Researcher: The target is YigI, a bacterial medium/long-chain acyl-CoA thioesterase. Its site takes in the N-terminus, a helical patch, and neighbouring strands and loops. The binder is a 77-residue minibinder.

Target sequence: MTPVFERILASFRQQSFMQTLGAQLTDAKEGEVSIELPFSDALCQQQGFLHAGVVATLADNVCGYAALTQTPDGADVVTAEFKINFVRPAIGERLVAQGTVETVGKRLCVCRGEVSAISQGTRKTVALVQATVAIV

Starting binder: RKAKIIELFIQLRKFRKYLIAEASFYVEDGKISEEEIEGIANALKEILKRETGKDKGFEVEVEKLTYSFSIIVRIKI

Here is the predicted structure of the unmutated complex.
Amino acid sequence: MTPVFERILASFRQQSFMQTLGAQLTDAKEGEVSIELPFSDALCQQQGFLHAGVVATLADNVCGYAALTQTPDGADVVTAEFKINFVRPAIGERLVAQGTVETVGKRLCVCRGEVSAISQGTRKTVALVQATVAIV
Amino acid sequence: RKAKIIELFIQLRKFRKYLIAEASFYVEDGKISEEEIEGIANALKEILKRETGKDKGFEVEVEKLTYSFSIIVRIKI
């Protein structure tokens, strides 16, 4: 594995909340991260869709980790803000989140993310996010 | 040459009319043979067969990324 993948995976493994959700890091490279979440009834809101909070967690994490790939070893990141638009119901066999760095400054990164639902080869966008991530 | 599989996670879940068995794992150098993938898929089919009593109608999906692999087998219930 590349050093960047190992760095992000090491951080991801320490998040007990990601383990609680059943989320899995699927890719990590310079400026780009993906996370996958299998569907679970335990994560649903009252209509049987995955909770908006679950979707937002994936979106936030892919943006934060995408920013982290652009920082020196030993640095860390904290999300300062994000805006998310939920554009379709979060229903599918699994969710896939992808985050990319748009700009890197000295103290801030701007990232974009997308969350999609996957069922039997069909992919539908569920959410779009833009995040400001602080380098600390 | 045998793939160096790490962090193998197997999950059994329901979604609508399907029972789904999924194996998710990393391969250290990102290289795994089709034969090794097929072996894992067959193991997942055996799990679903044990749970449902069915031996036909399996659908297999393989997701390959740089180091991450997911093998997903589903059957209608």

What kind of evidence are we discussing?

Modeller: Every structure and binding outcome here is a computational estimate, and none has been measured. Each design is made from the best one so far, the incumbent, and compared with it.

Researcher: The first edit is R74Y, in the binder's fourth strand. Arg74 forms a salt bridge with target Glu93 and rests against Gln120, but also lies near the target's positive Arg94. How does tyrosine fare?

Modeller: Predicted affinity falls, so the start remains the incumbent. Tyr74 only grazes target Glu93 and Gln120. The salt bridge and packing probably outweigh any repulsion from Arg94.

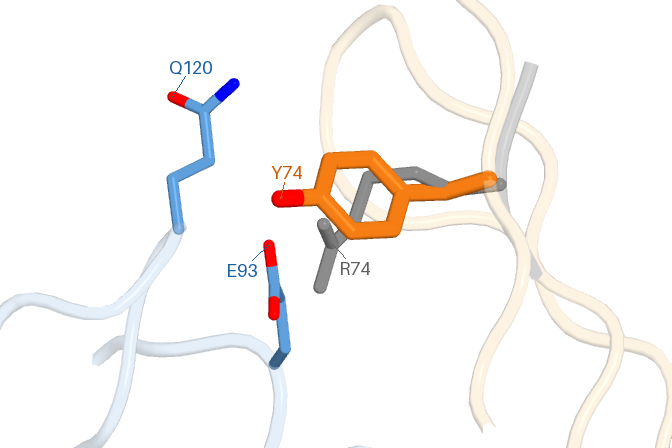
R74Y beside target Glu93 and Gln120, with the old side chain in gray, the new one in orange and target residues in blue. These views use one predicted model apiece and draw its polar contacts as dashes; the description keeps to bonds found in a majority of the models.

Researcher: Binder Tyr67, in a loop, lies against target Met1, Thr2 and Phe5 and hydrogen-bonds to the Thr2 backbone. What does Y67H do?

Modeller: It scores far below the incumbent and is dropped. His67 keeps only the Met1 contact, and binder Tyr26 loses its own contact with Met1. The smaller, more polar ring seems unable to cover this patch or reach the backbone.

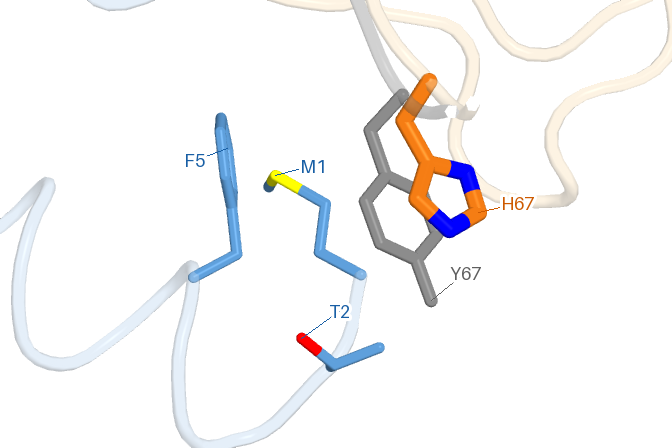
Y67H with target Met1, Thr2 and Phe5.

Researcher: In the same binder loop, Leu65 touches target Thr26. What about L65R?

Modeller: Predicted affinity rises, and this design becomes the incumbent. Arg65 still touches Thr26 and adds a salt bridge to target Glu36, while binder Glu22 and Glu63 no longer sit close to that acid. A positive charge likely suits a spot where negative charges were crowded together.

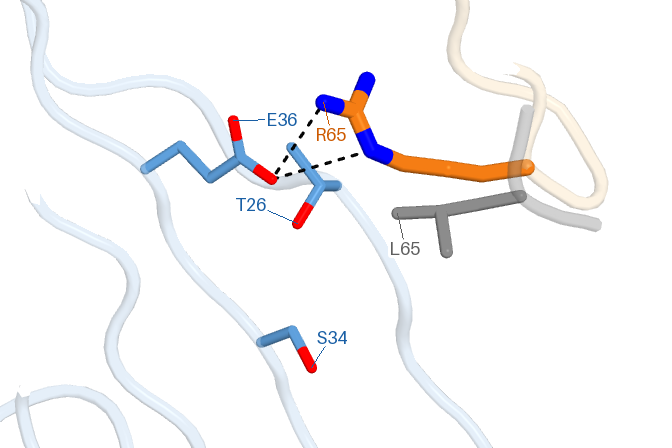
L65R with target Thr26, Ser34 and Glu36.

Researcher: Phe9, in the binder's first strand, makes only marginal contact with target Gln24. How does F9R compare?

Modeller: It is expected to help and is carried forward. Arg9 hydrogen-bonds to the backbone of target Ala23, and binder Arg13 gains contact with target Phe39. A long hydrogen-bond donor can apparently use a backbone group that phenylalanine cannot.

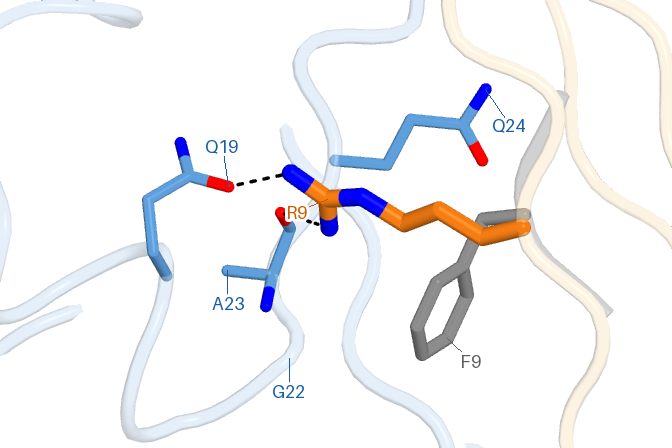
F9R with target Gln19, Gly22, Ala23 and Gln24.

Researcher: With binder Arg9 now bonded to the target's Ala23 backbone, what follows from R9Y?

Modeller: The design scores below the incumbent, so arginine stays. Tyr9 finds no stable contact with the target. Both aromatic residues trail arginine here, which suggests that its flexible reach and polar tip matter more than bulk.

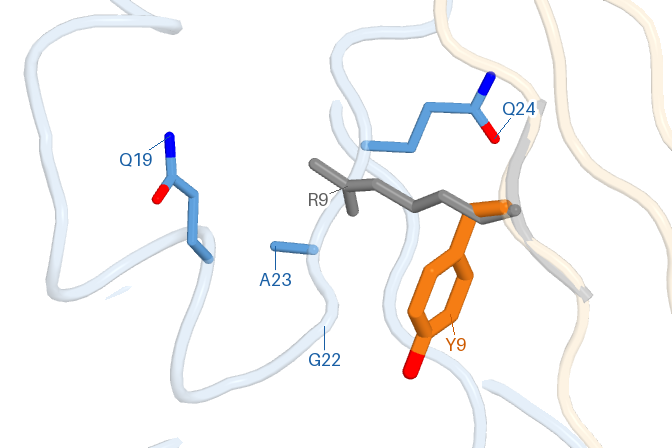
R9Y with target Gln19, Gly22, Ala23 and Gln24.

Researcher: R65N changes the binder loop arginine that touches target Thr26 and pairs with Glu36. What is the prediction?

Modeller: It is predicted to be harmful and is not kept. Asn65 retains the Thr26 contact without the salt bridge, and binder Glu63 is again near target Glu36. Binder Arg9 also loses its bond to target Ala23, and binder Arg13 its packing with Phe39. Since leucine and asparagine both touch Thr26, arginine's advantage probably lies in its charge.

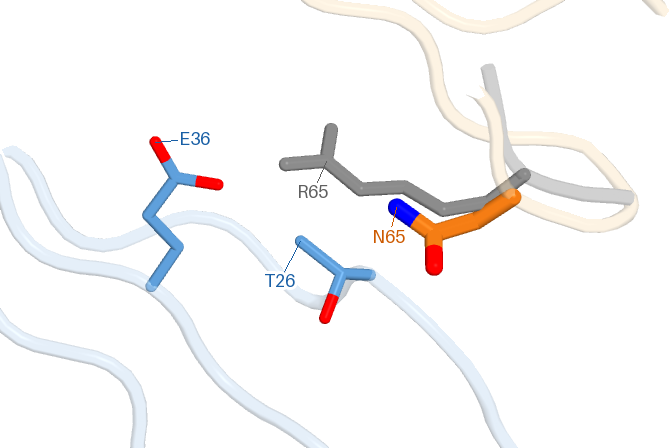
R65N with target Thr26 and Glu36.

Researcher: Binder Val27 sits in a loop and just brushes target Met1. What happens with V27T?

Modeller: Predicted affinity is about the same, and the incumbent keeps valine. Thr27 is equally peripheral, which may explain why a polar group of similar shape is tolerated. Elsewhere, binder Ser68 trades a hydrogen bond with target Gln24 for one with the Thr26 backbone.

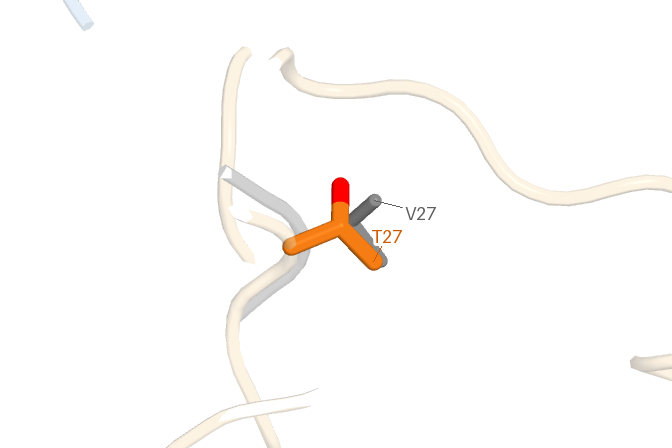
V27T, with no target residue near enough to be drawn.

Researcher: E7D and E63L come together. Binder Glu7, in a loop, lies against target Arg13 and forms a salt bridge with it. Binder Glu63, in the third strand, now pairs with target Arg94. How does the combination do?

Modeller: It scores above the incumbent and replaces it. Asp7 keeps the salt bridge without the packing, and Leu63 rests against target Arg94, which now pairs with binder Glu22. Binder Phe25 gains a backbone hydrogen bond to target Gln24. In exchange, binder Gln11 leaves target Pro38, and binder Arg13 comes near Arg94, losing its Phe39 packing and its bond to the Glu93 backbone. Leucine may support Arg94's hydrocarbon stem while Glu22 meets its charge, but neither edit can be credited alone.

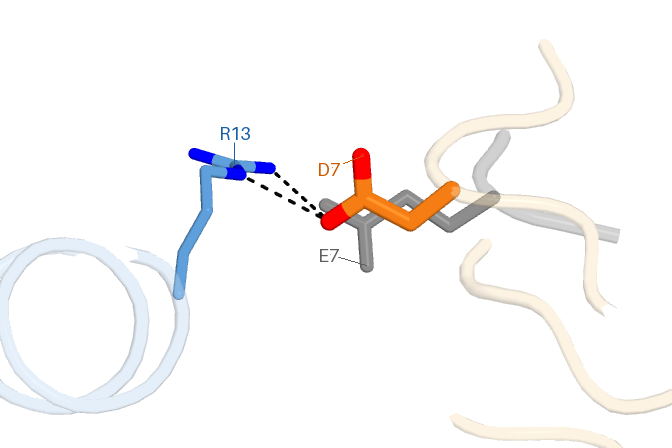
E7D with target Arg13.

Researcher: What about L63K with Y67V? Binder Leu63 contacts target Arg94, while Tyr67 covers target Met1, Thr2 and Phe5 and bonds to the Thr2 backbone.

Modeller: The pair is expected to hurt, and neither edit is kept. Lys63 still touches Arg94 but brings a like charge beside it. Val67 keeps Met1 and Phe5 and loses Thr2 entirely. New hydrogen bonds elsewhere, including binder Arg9 to target Gln19, apparently do not compensate. Repulsion, the lost tyrosine contacts or both could be responsible.

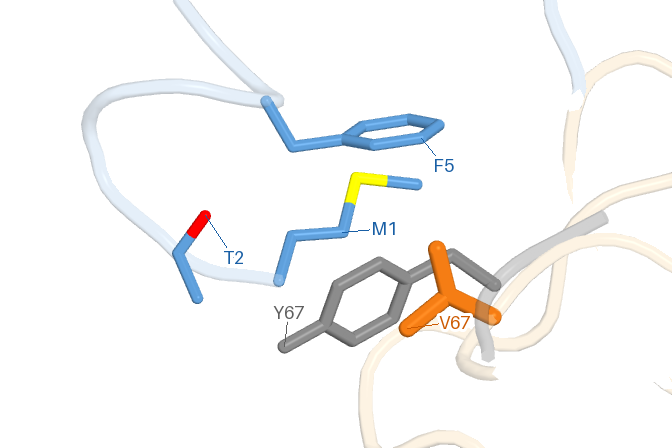
Y67V with target Met1, Thr2 and Phe5.

Researcher: Binder Asp7 makes its salt bridge to target Arg13 from a loop. Where does D7P rank?

Modeller: Predicted affinity falls sharply, so aspartate stays. Pro7 has a backbone hydrogen bond to target Arg13 in place of the salt bridge, and the binder shifts on the target. Its Lys4 gains a salt bridge with target Glu6 and its Ile6 meets Leu9, but its Arg9 leaves Gly22 and its Phe15 leaves Ile91. The missing charge and proline's restricted backbone may both contribute.

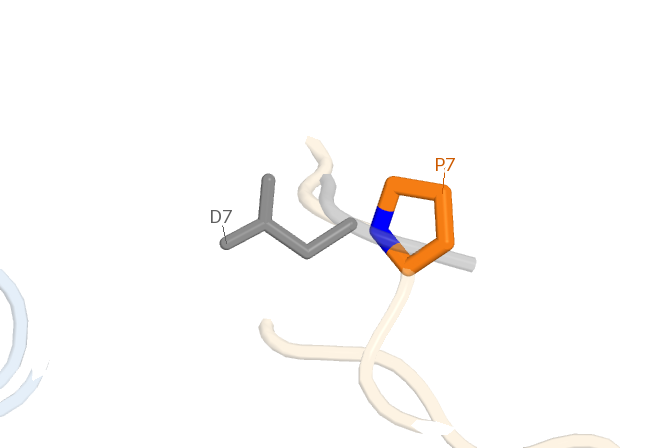
D7P, with the old binder laid onto the new pose and no target residue near enough to be drawn.

Researcher: Binder Glu28, also in a loop, shares a backbone-to-backbone hydrogen bond with target Met1. And E28D?

Modeller: It is predicted to be harmless but no improvement, so Glu28 remains. Asp28 keeps the bond, though it sits near the target's negative Glu6. A contact made through the backbone plausibly depends little on side-chain length.

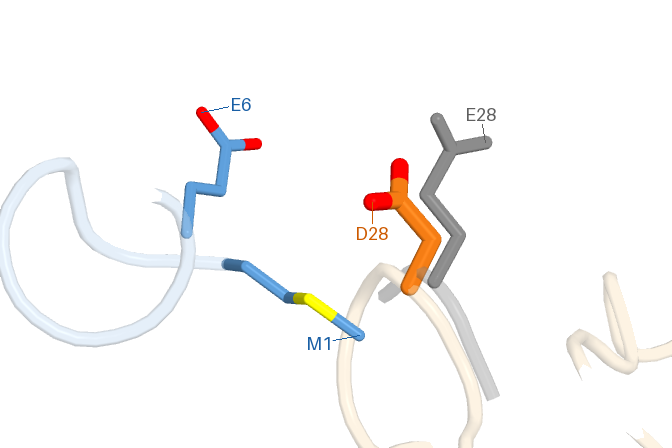
E28D with target Met1 and Glu6.

Researcher: Another design combines F15I and R65N. Binder Phe15, in the first strand, nestles against target Phe39, Ile91, Gly92 and Glu93. Binder Arg65 touches target Thr26 and pairs with Glu36, close to Arg94. What is the result?

Modeller: It scores below the incumbent and is set aside. Ile15 reaches only Phe39, Asn65 only Thr26, and binder Arg74 loses its salt bridge to target Glu93. R65N was already unfavorable alone, so the cost of F15I is uncertain despite its reduced packing.

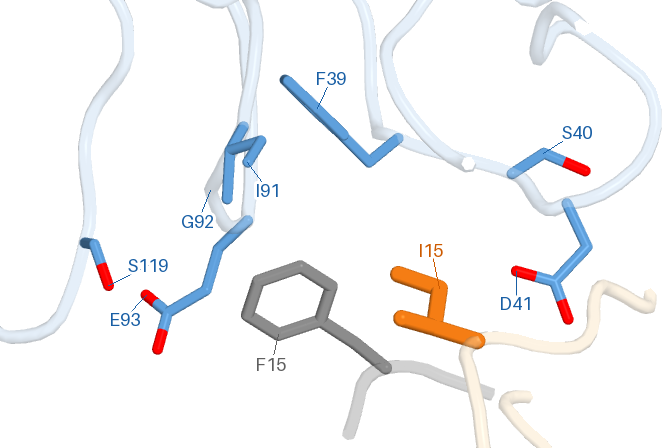
F15I with target residues including Phe39, Ile91, Gly92 and Glu93.

Researcher: Back at binder Val27, the loop residue that hardly reaches target Met1, what does V27I give?

Modeller: Predicted affinity falls, and valine is retained. Ile27 has the same faint contact with Met1, so the contacts do not explain this result.

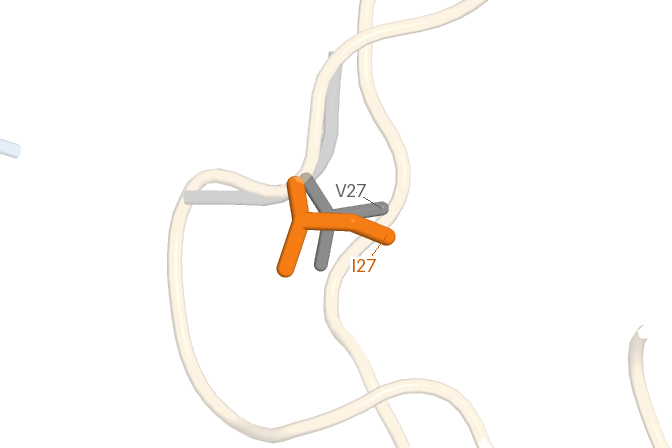
V27I, with no target residue within drawing range.

Researcher: Phe25, in the binder's second strand, hydrogen-bonds through its backbone to target Gln24. How does F25S fare?

Modeller: It is predicted to be harmful, so Phe25 stays. Ser25 has no lasting target contact. Binder Glu28 also loses its bond to target Met1, and binder Ser68 its contacts with Gln24 and Thr26. Serine has the same backbone groups, so the ring may act indirectly, holding this part of the binder in position.

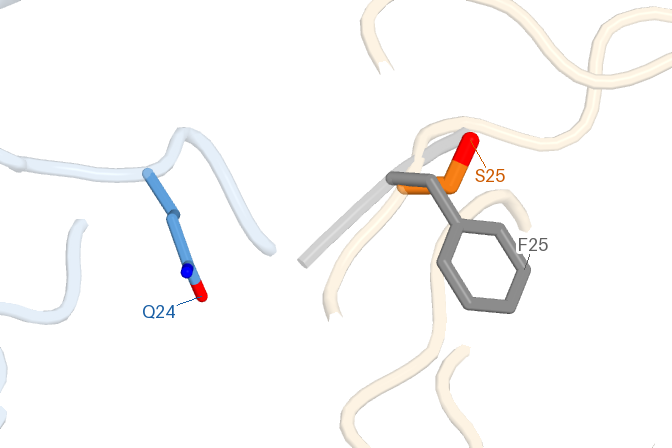
F25S with target Gln24.

Researcher: Consider F15M with Y26F. Binder Phe15 contacts target Phe39, Ile91, Gly92 and Glu93. Binder Tyr26, in the second strand, lies among target Met1, Phe5, Leu9, Gln24 and Leu25 and bonds to the Leu25 backbone. What changes?

Modeller: The design scores about level with the incumbent, which stands. Met15 keeps Phe39 and Glu93, and Phe26 keeps its hydrophobic neighbours but loses Gln24 and the hydrogen bond. Binder Lys14 and Arg16 gain backbone bonds to target Asp41, and binder Arg13 meets Ser40, while binder Tyr67 loses its Thr2 packing and Arg74 its salt bridge. Gains may offset losses, so neither edit is shown to be neutral alone.

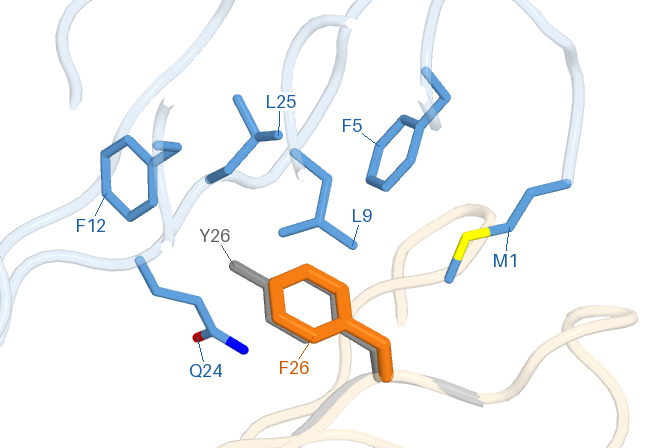
Y26F with target Met1, Phe5, Leu9, Phe12, Gln24 and Leu25.

Researcher: Binder Leu63 leans on target Arg94 from the third strand. What about L63V?

Modeller: That is expected to hurt, and leucine stays. Val63 scarcely reaches Arg94, and binder Glu22 loses its salt bridge to that residue, although some contacts return, such as binder Gln11 with target Pro38. Valine is probably too short to support the arginine.

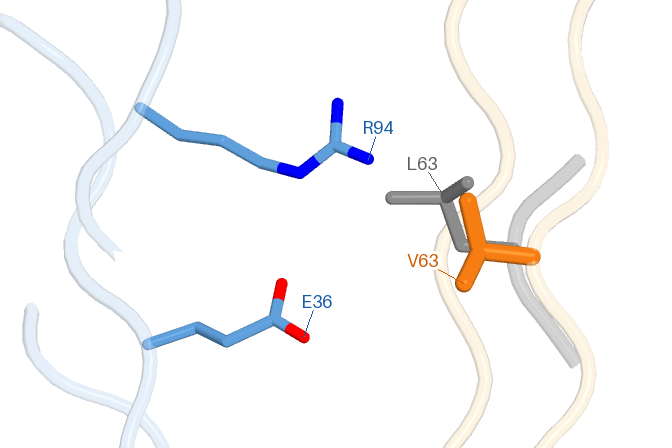
L63V with target Glu36 and Arg94.

Researcher: And R13K together with L63V? Binder Arg13, in the first strand, touches target Pro38, bonds to the Phe39 backbone and lies near Arg94, the target residue that binder Leu63 contacts.

Modeller: Predicted affinity falls, leaving the incumbent unchanged. Lys13 only skims Phe39, Val63 has little contact with Arg94, and binder Glu22 again loses its salt bridge. L63V is unfavorable by itself, so lysine's share is unclear.

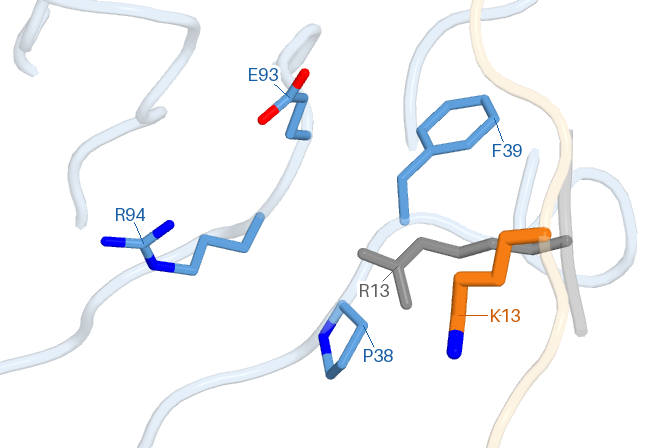
R13K with target Pro38, Phe39, Glu93 and Arg94.

Researcher: Which design is best overall?

Modeller: The one carrying E7D, F9R, E63L and L65R. It scores far above the start, and its interface is predicted with confidence.

Its sequence: RKAKIIDLRIQLRKFRKYLIAEASFYVEDGKISEEEIEGIANALKEILKRETGKDKGFEVEVLKRTYSFSIIVRIKI

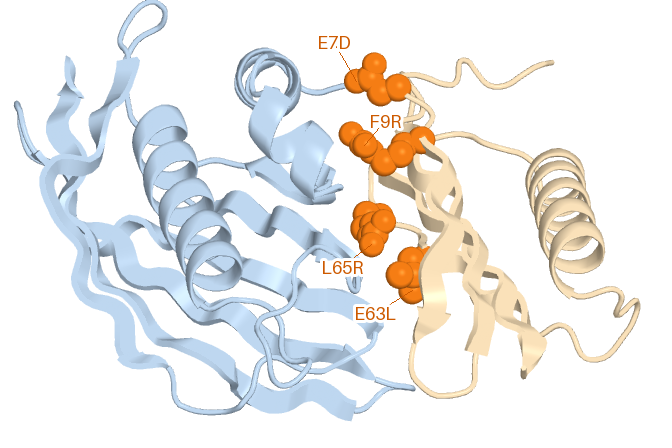
The whole final complex, with the target in pale blue, the binder in pale orange and side chains that differ from the start as orange spheres.

Researcher: What does this target want from a binder?

Modeller: The predictions favor aromatic cover for the target's N-terminal patch around Met1 and Phe5, supplied by binder Tyr26 and Tyr67. Binder Phe15 covers a second patch around target Phe39 and Ile91, though the need for a ring there is unproven, and binder Phe25 appears to support nearby hydrogen bonds.

Around these patches they favor complementary charges: binder Asp7 for target Arg13, binder Arg65 for target Glu36, and binder Arg74 for target Glu93. Target Arg94 seems well served by leucine at binder position 63, with Glu22 supplying the opposite charge. At binder position 9, which ends up against target Gly22, arginine is preferred to an aromatic ring.

They disfavor proline at binder position 7 and histidine at 67 most strongly. They also argue against the neutral replacements tried at 65 and 74, valine at 63, serine at 25 and isoleucine at 27.